Designing a minibinder against the flavin reductase RutF

The target is RutF, an NADH-FMN oxidoreductase of the flavin reductase (DIM6/NTAB) family, from Actinomycetes.

Target sequence: MTTTAEPLPAPAADGGAAAPRRAALRRLATGVCVLTAAHRGAVHGTTVSAVSAVSRDPLLISVCLRTGSAFTRLATTAGCFTANLLTNRQALVADWFANPERPADEAQFALLDWHSDPVTGAPALDRTLATLSCRVTARHPAGDHDLLIAEVVDGRAGSGSPLLNLDGRLFAAETRELRERRGNRHDPARTGATALE

Starting binder: MYKEVKIIAKSNLQAKAKVMQEALKILKENGLSSDDYSLTTKEKFEDGLLTKIIKEFYDEGEEEPAVTFVFNIKIEPN

Predicted complex (target, then binder):
């Protein structure tokens, strides 16, 4: 006797039946990023929780934004944007760019520390975990979001520990390297010349 | 530092944006970085009920009235 595999059932349509799946999905921890873009005098920033590495060659990332996002329109029109990866000290900045009632345009940045990204022309926030200067290469609808694919054409790694999104809340992550680096930092200049006691 | 802040706004979200802006202004005016400080806000009164009552007396198409929100805010080093 052979058994034919059935397709997975369609998920429940109502929000009440989806609650266990959404709770499970919120356990997917992410970093936190502010995306910034500028074009012909318009400027905008928005907080996102999902920036993912996609490809090493070309160097690609993906970001997801709600359908109808003002950021998506500006970034695709400009052809580029800056990704500002936030440290665990930048929760205020993350909350600021997450509030839909924040001021428009340059007023968004007037009270913050930033400089112009020379590659994109967009604001690059100061003292971030990293800054990525990105060229938009594709846009794909995905449910109630758009998936943007972008090439990282320039970047600066900063210092510090990441801001963490978990369960839709922000945490100041404290990172600890796992134990396999026990005792000493690696020193590539050290070879087997130290047999003397 | 603790401070009571009165904000005129049309909604709680707008009021919170204005409170955040006020807090950032205080930090910048004192030469302090937002990276080194935390902000905690708590609304002193639940103005949502008053806003609902006011809206019930307005005709359709009229602009929603702004009301006063009062927040206690706490700005402190990380």
């Amino acid at each position: 006797m052979t058994t034919t595999a059935e397709p997975l059932p369609a998920p429940a349509a109502d929000g009440g039946a989806a609650a266990p799946r959404r709770a499970a999905l919120r356990r997917l921890a992410t970093g936190v990023c502010v995306l910034t873009a500028a074009h012909r005098g318009a400027v905008h920033g928005t907080t996102v929780s999902a920036v993912s590495a996609v490809s090493r060659d070309p160097l690609l990332i993906s970001v997801c934004l709600r359908t109808g996002s003002a950021f998506t329109r500006l970034a695709t029109t400009a052809g580029c944007f800056t990704a500002n990866l936030l440290t665990n000290r930048q929760a205020l900045v993350a909350d600021w760019f997450a509030n839909p009632e924040r001021p428009a345009d340059e007023a968004q940045f007037a009270l913050l520390d930033w400089h112009s990204d020379p590659v994109t022309g967009a604001p690059a926030l100061d003292r971030t975990l990293a800054t990525l200067s990105c060229r938009v290469t594709a846009r794909h609808p995905a449910g109630d979001h758009d998936l943007l694919i972008a090439e990282v054409v320039d970047g600066r790694a900063g210092s510090g520990s990441p801001l963490l999104n978990l369960d839709g809340r922000l945490f100041a992550a404290e990172t600890r390297e796992l134990r396999e680096r026990r005792g000493n930092r690696h020193d590539p200049a050290r070879t087997g010349a130290t047999a003397l006691e | 530092m603790y401070k009571e802040v009165k904000i005129i706004a049309k909604s709680n979200l707008q009021a919170k944006a204005k409170v955040m802006q006020e807090a950032l202004k205080i930090l910048k005016e004192n030469g302090l970085s937002s990276d080194d400080y935390s902000l905690t806000t708590k609304e002193k009164f639940e103005d949502g009920l008053l806003t609902k009552i006011i809206k019930e007396f307005y005709d359709e198409g009229e602009e929603e009235p702004a009301v006063t929100f009062v927040f206690n805010i706490k700005i402190e080093p990380n």

All structures and outcomes here are computed predictions, not measurements.

The starting design is our first reference. Its Met20, on the first helix, rests against the target's Leu92 and Trp96, while its loop residue Asp35 touches target Gln90 and forms a salt bridge with Arg127. What does Met20His/Asp35Val do?

Result: The modelled interaction gets much weaker, and the binder has no reliable placement. Histidine brings polarity to a hydrophobic contact and valine removes a charge pair, so either could be responsible.

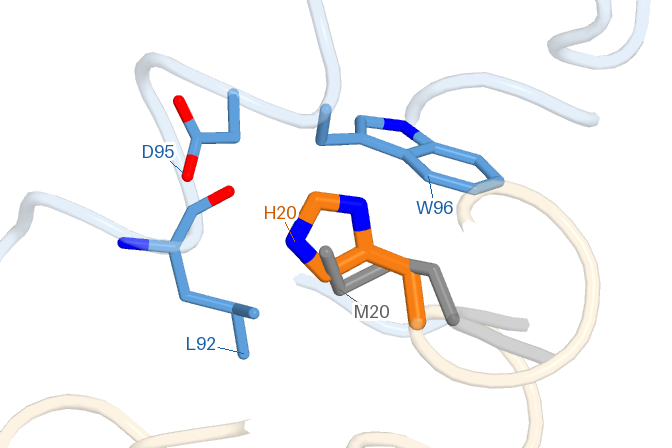
Met20His beside target Leu92, Asp95 and Trp96, with the old side chain gray, the new one orange and target residues blue. Only one of the repeated predictions is pictured each time, with dashes for its possible hydrogen bonds; the text goes by what most predictions agree on, which may be fewer bonds.

Take the same two binder residues, one facing target Leu92 and Trp96, the other Gln90 and Arg127. How do the larger side chains of Met20Arg/Asp35Tyr fare?

Result: This variant comes out far behind in the prediction, with no trustworthy pose to inspect. A charge at position 20 may suit the hydrophobic surface poorly, though its effect cannot be separated from the tyrosine's.

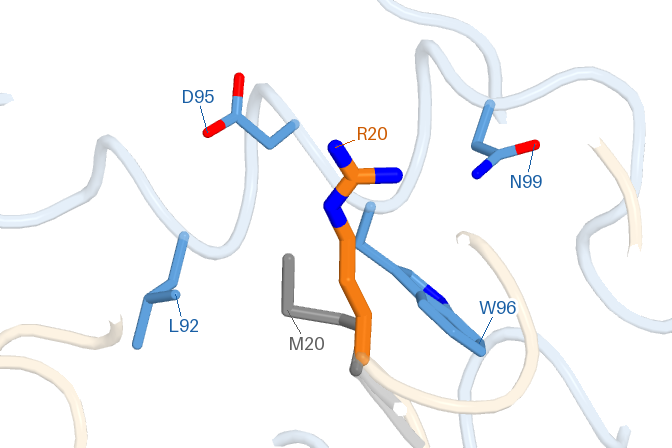
Met20Arg, overlaid on the reference pose, with target Leu92, Asp95, Trp96 and Asn99.

Further along the binder's helix, Gln21 touches target Trp96, and Leu24 sits against target Trp96, Leu111 and Leu112. What would you expect from Gln21Lys/Leu24Tyr?

Result: A much weaker modelled interaction, with the binder's position uncertain. Burying the tyrosine hydroxyl among nonpolar side chains may be costly, and the lysine's charge could also contribute.

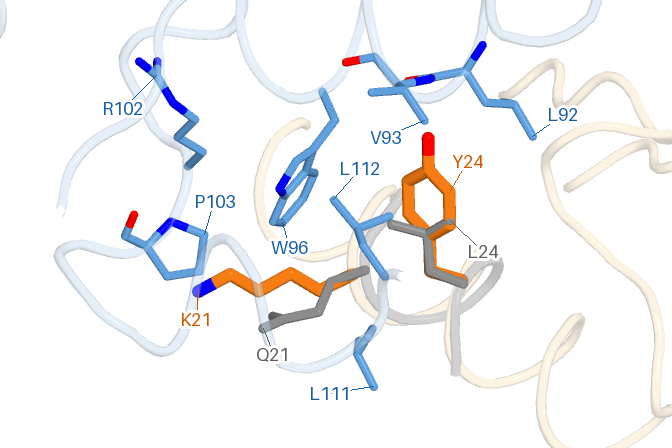
Gln21Lys/Leu24Tyr, overlaid on the reference pose, near target Leu92, Trp96, Leu111 and Leu112.

Now pair the substitution at Leu24, in that hydrophobic patch, with a neutral amide in place of Asp35, the partner of target Arg127. Where does Leu24Tyr/Asp35Gln land?

Result: It falls far behind in the prediction, again without a dependable pose. Tyrosine at 24 is now a shared suspect in two rounds, but neither tests it alone.

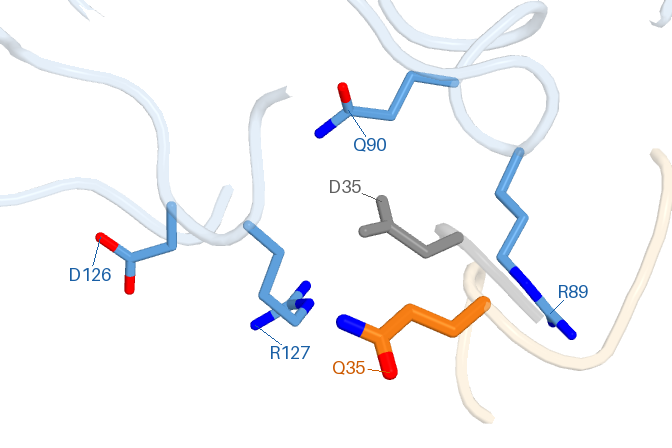
Asp35Gln, overlaid on the reference pose, with target Arg89, Gln90, Asp126 and Arg127.

On the binder's helix, Met20 contacts target Leu92 and Trp96, and Lys28 leans on target Leu111. What happens with the branched hydrophobic pair Met20Leu/Lys28Val?

Result: The modelled interaction is about the same, so the reference stays. Leu20 touches target Asp95 and Trp96, and Val28 keeps the contact with Leu111. Nonpolar replacements appear tolerable here.

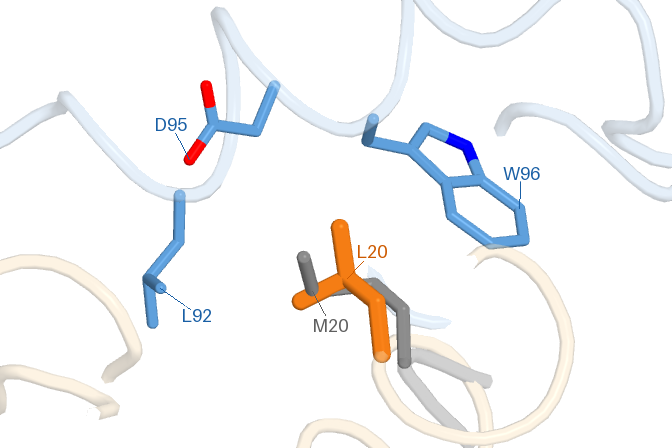
Met20Leu with target Leu92, Asp95 and Trp96.

Return to the binder's Leu24, against target Trp96, Leu111 and Leu112, and its Asp35, beside target Gln90 and Arg127. What about Leu24Phe/Asp35Asn?

Result: The modelled interaction gets stronger, and this design becomes the reference. Phe24 keeps the leucine's partners and adds target Leu92. Asn35 gives up the salt bridge but hydrogen-bonds to Gln90 and still touches Arg127. Elsewhere, binder Met20 gains target Asp95 and Asn99, while binder Lys28 and Ser33 lose their contacts. Phenylalanine plausibly fills the patch without tyrosine's hydroxyl, although the two substitutions share the credit.

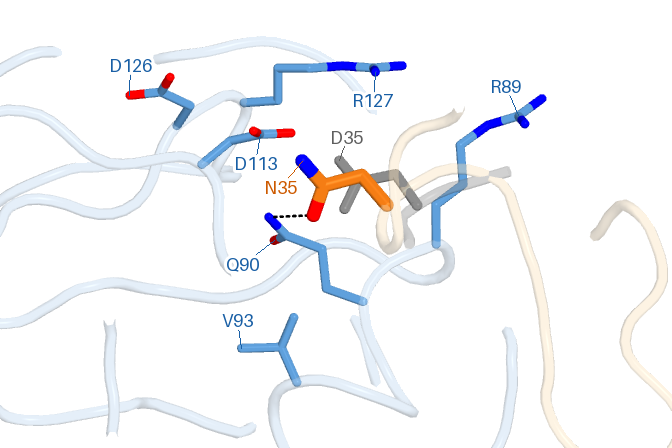
Asp35Asn among target Arg89, Gln90, Asp113 and Arg127.

The binder's Met20 now reaches target Leu92, Asp95, Trp96 and Asn99, while its Tyr58, on the third strand, has no lasting contact with the target. How does Met20Leu/Tyr58Phe compare?

Result: It comes out behind in the prediction. Leu20 retains only Asp95 and Trp96, and binder Asn78 loses a hydrogen bond to the backbone of target Arg89. Since leucine was tolerated earlier, either methionine's reach matters more in this setting or Tyr58Phe has an indirect cost.

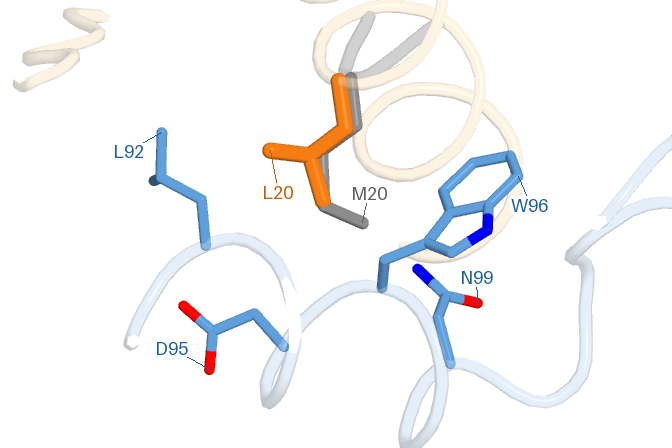
Met20Leu with target Leu92, Asp95, Trp96 and Asn99.

Leu13, on the binder's helix, lies against target Pro100 and Glu101 and makes a backbone hydrogen bond to Asn99. Its Leu39, on the second strand, touches target Leu92. What follows from Leu13Thr/Leu39Ile?

Result: The modelled interaction weakens. Both new side chains keep their packing partners, but the hydrogen bond goes, and binder Met20 loses target Leu92, Asp95 and Asn99. Threonine, which branches close to the backbone, may alter how the helix sits, though the isoleucine could also matter.

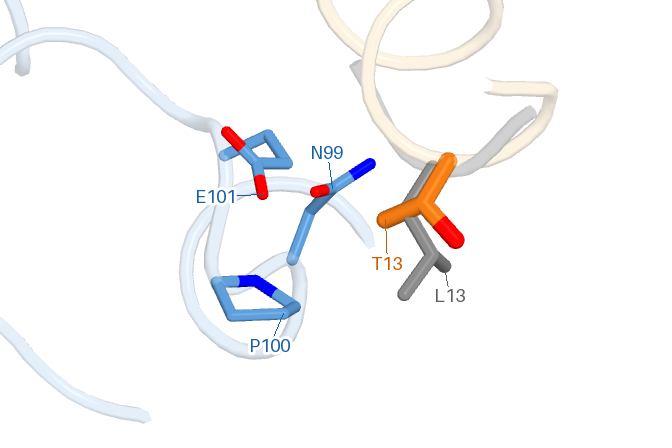
Leu13Thr with target Asn99, Pro100 and Glu101.

Lys52, on the binder's third strand, makes no persistent contact with the target. Does Lys52Met alone change anything?

Result: It comes out far ahead in the prediction and is carried into the reference. Met52 does not engage the target either. Binder Lys28 regains target Leu111 and binder Asp36 makes a backbone hydrogen bond to target Arg89, while other contacts disappear. The gain belongs to this substitution, but the contacts do not explain its size.

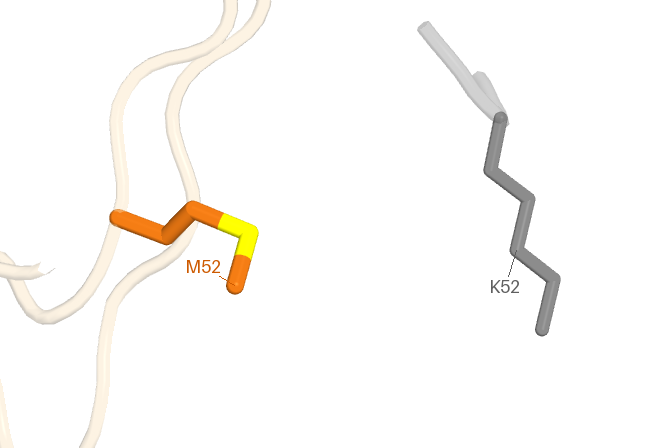
Lys52Met, with the earlier binder overlaid on the variant's pose and no target residue near enough to draw.

The binder's Leu27, on the helix, has no regular target partner, and its loop residue Glu60 only grazes target Arg89. What if both are shortened, as in Leu27Val/Glu60Asp?

Result: The modelled interaction becomes much weaker. Neither new residue holds a target contact, and nearby pairings rearrange, with binder Lys28 and Asn35 turning to target Asp113. Valine may unsettle the helix, or aspartate may be too short to reach Arg89.

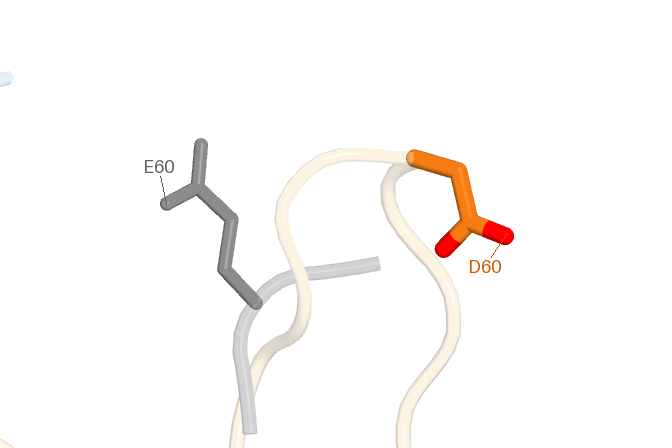
Glu60Asp, with the earlier binder overlaid on the variant's pose and no target residue near enough to draw.

Tyr37, in a binder loop, brushes target Arg89, and Lys55, on the binder's third strand, lies against target Leu92. Which way does Tyr37His/Lys55Glu go?

Result: The prediction puts it far behind. His37 forms a backbone-to-backbone hydrogen bond with Arg89, but Glu55 leaves Leu92. The lysine probably offers its hydrocarbon stretch to that leucine, a role that a shorter, acidic side chain would fill poorly. The loss of the tyrosine may also count.

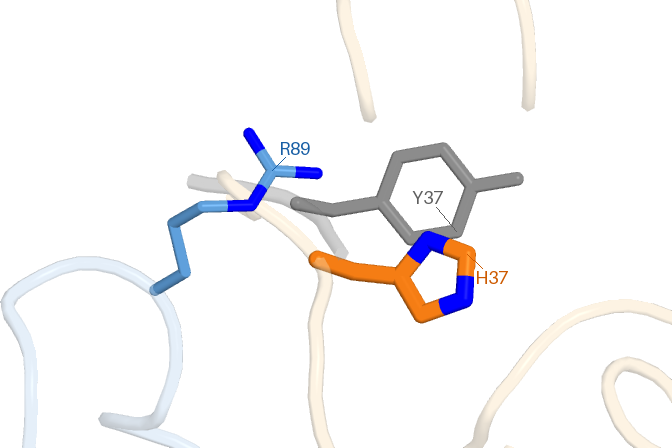
Tyr37His with target Arg89.

Ser38, on the binder's second strand, makes only glancing contact with target Asn88 and Arg89, and its Lys55 still rests on target Leu92. What do you make of Ser38Leu/Lys55Met?

Result: The modelled interaction strengthens, and both substitutions join the reference. Leu38 settles against Asn88, Met55 keeps Leu92, and binder Glu60 forms a salt bridge with Arg89. Added nonpolar packing is a reasonable explanation, though neither substitution is tested alone.

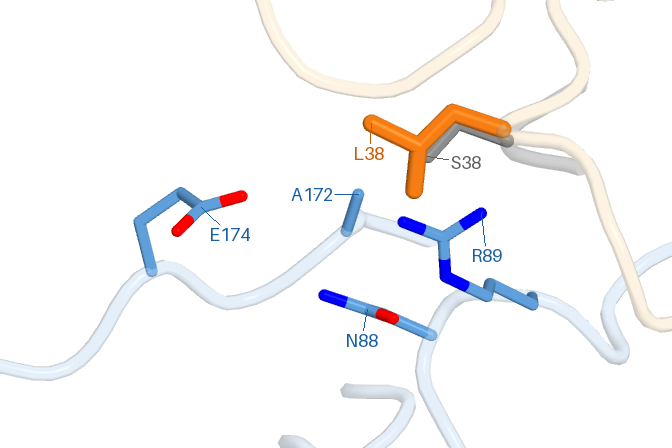
Ser38Leu with target Asn88, Arg89, Ala172 and Glu174.

The binder's Lys16, on the helix, just reaches target Asn99, and its Leu39 contacts target Leu92. What is the effect of Lys16Met/Leu39Ser?

Result: It comes out about level in the prediction and is not kept. Met16 remains at the fringe of Asn99, and Ser39 loses Leu92. That contact may be dispensable because other binder residues also cover Leu92.

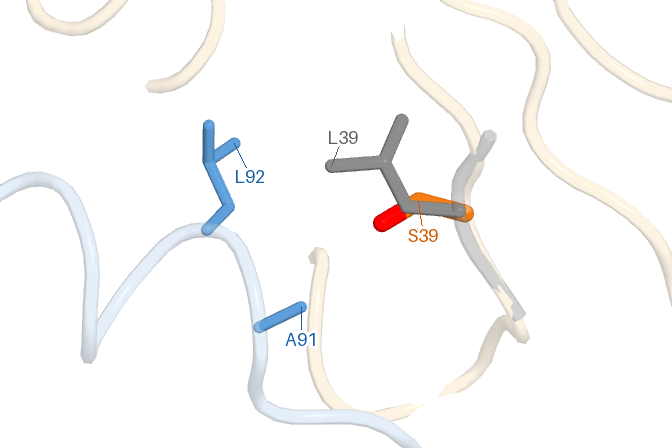
Leu39Ser with target Ala91 and Leu92.

Consider the salt bridge between binder Glu60 and target Arg89. What happens when Glu60Gln removes the charge but keeps the length?

Result: The modelled interaction is essentially unchanged, and the reference keeps glutamate. Gln60 hydrogen-bonds to Arg89, suggesting that a polar group with enough reach serves as well as a charge.

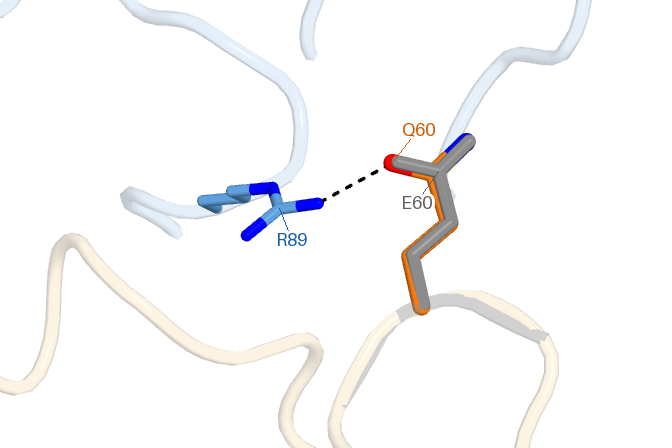
Glu60Gln with target Arg89.

Binder Lys16 skims target Asn99, and binder Asp59, in a loop, has no stable target contact. How does the charge-preserving pair Lys16Arg/Asp59Glu do?

Result: The prediction shows no real difference, so the reference stands. Arg16 still only skims Asn99 and Glu59 finds no partner, as might be expected of conservative changes at the periphery.

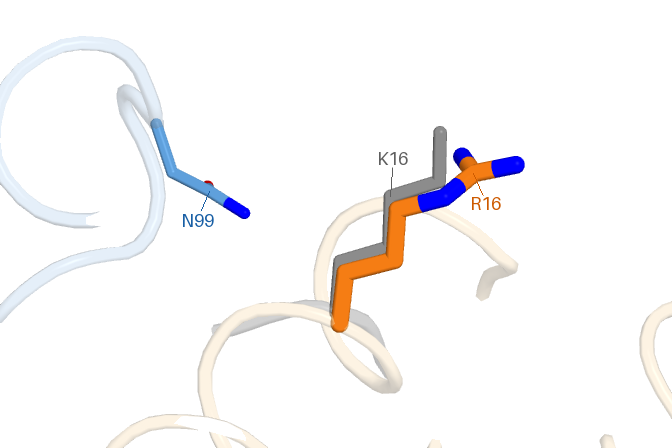
Lys16Arg with target Asn99.

The best design overall carries Leu24Phe/Asp35Asn/Ser38Leu/Lys52Met/Lys55Met. It comes out far ahead of the start in the prediction, with a confidently modelled interface.

Final binder: MYKEVKIIAKSNLQAKAKVMQEAFKILKENGLSSNDYLLTTKEKFEDGLLTMIIMEFYDEGEEEPAVTFVFNIKIEPN

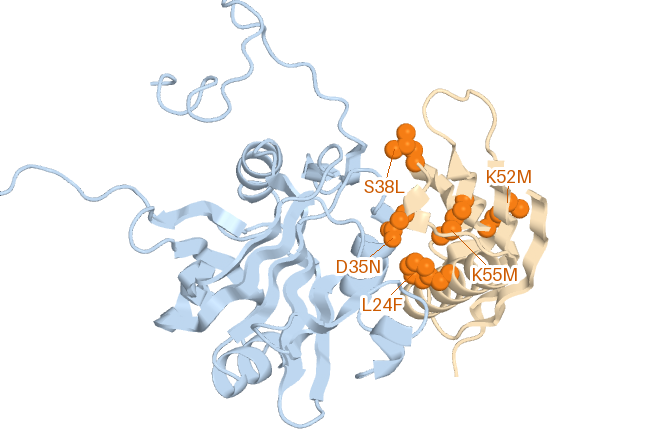
The final complex, with the target pale blue, the binder pale orange and side chains that differ from the start as orange spheres.

So what does this target want? The predictions favor nonpolar cover for its Leu92, Val93, Trp96, Leu111 and Leu112. The binder's Phe24 touches all of these, supported by methionine at 20, by Gln21 on target Trp96, and by Met55 and Phe57 on target Leu92. Binder Leu39 appears less essential. Leucine at 13 is favored beside target Asn99 and Pro100, and leucine at 38 beside target Asn88.

Around the target's Arg89, Gln90 and Arg127, the predictions favor polar binder residues: asparagine at 35, the retained aspartate at 36, and glutamate or glutamine at 60. Away from the interface they favor methionine at 52, the only gain traced to a single substitution.

They disfavor designs with histidine or arginine at 20, tyrosine at 24, glutamate at 55, threonine at 13, or shorter side chains at 27 and 60. Each of those substitutions comes paired with another, so treat them as cautions rather than isolated causes.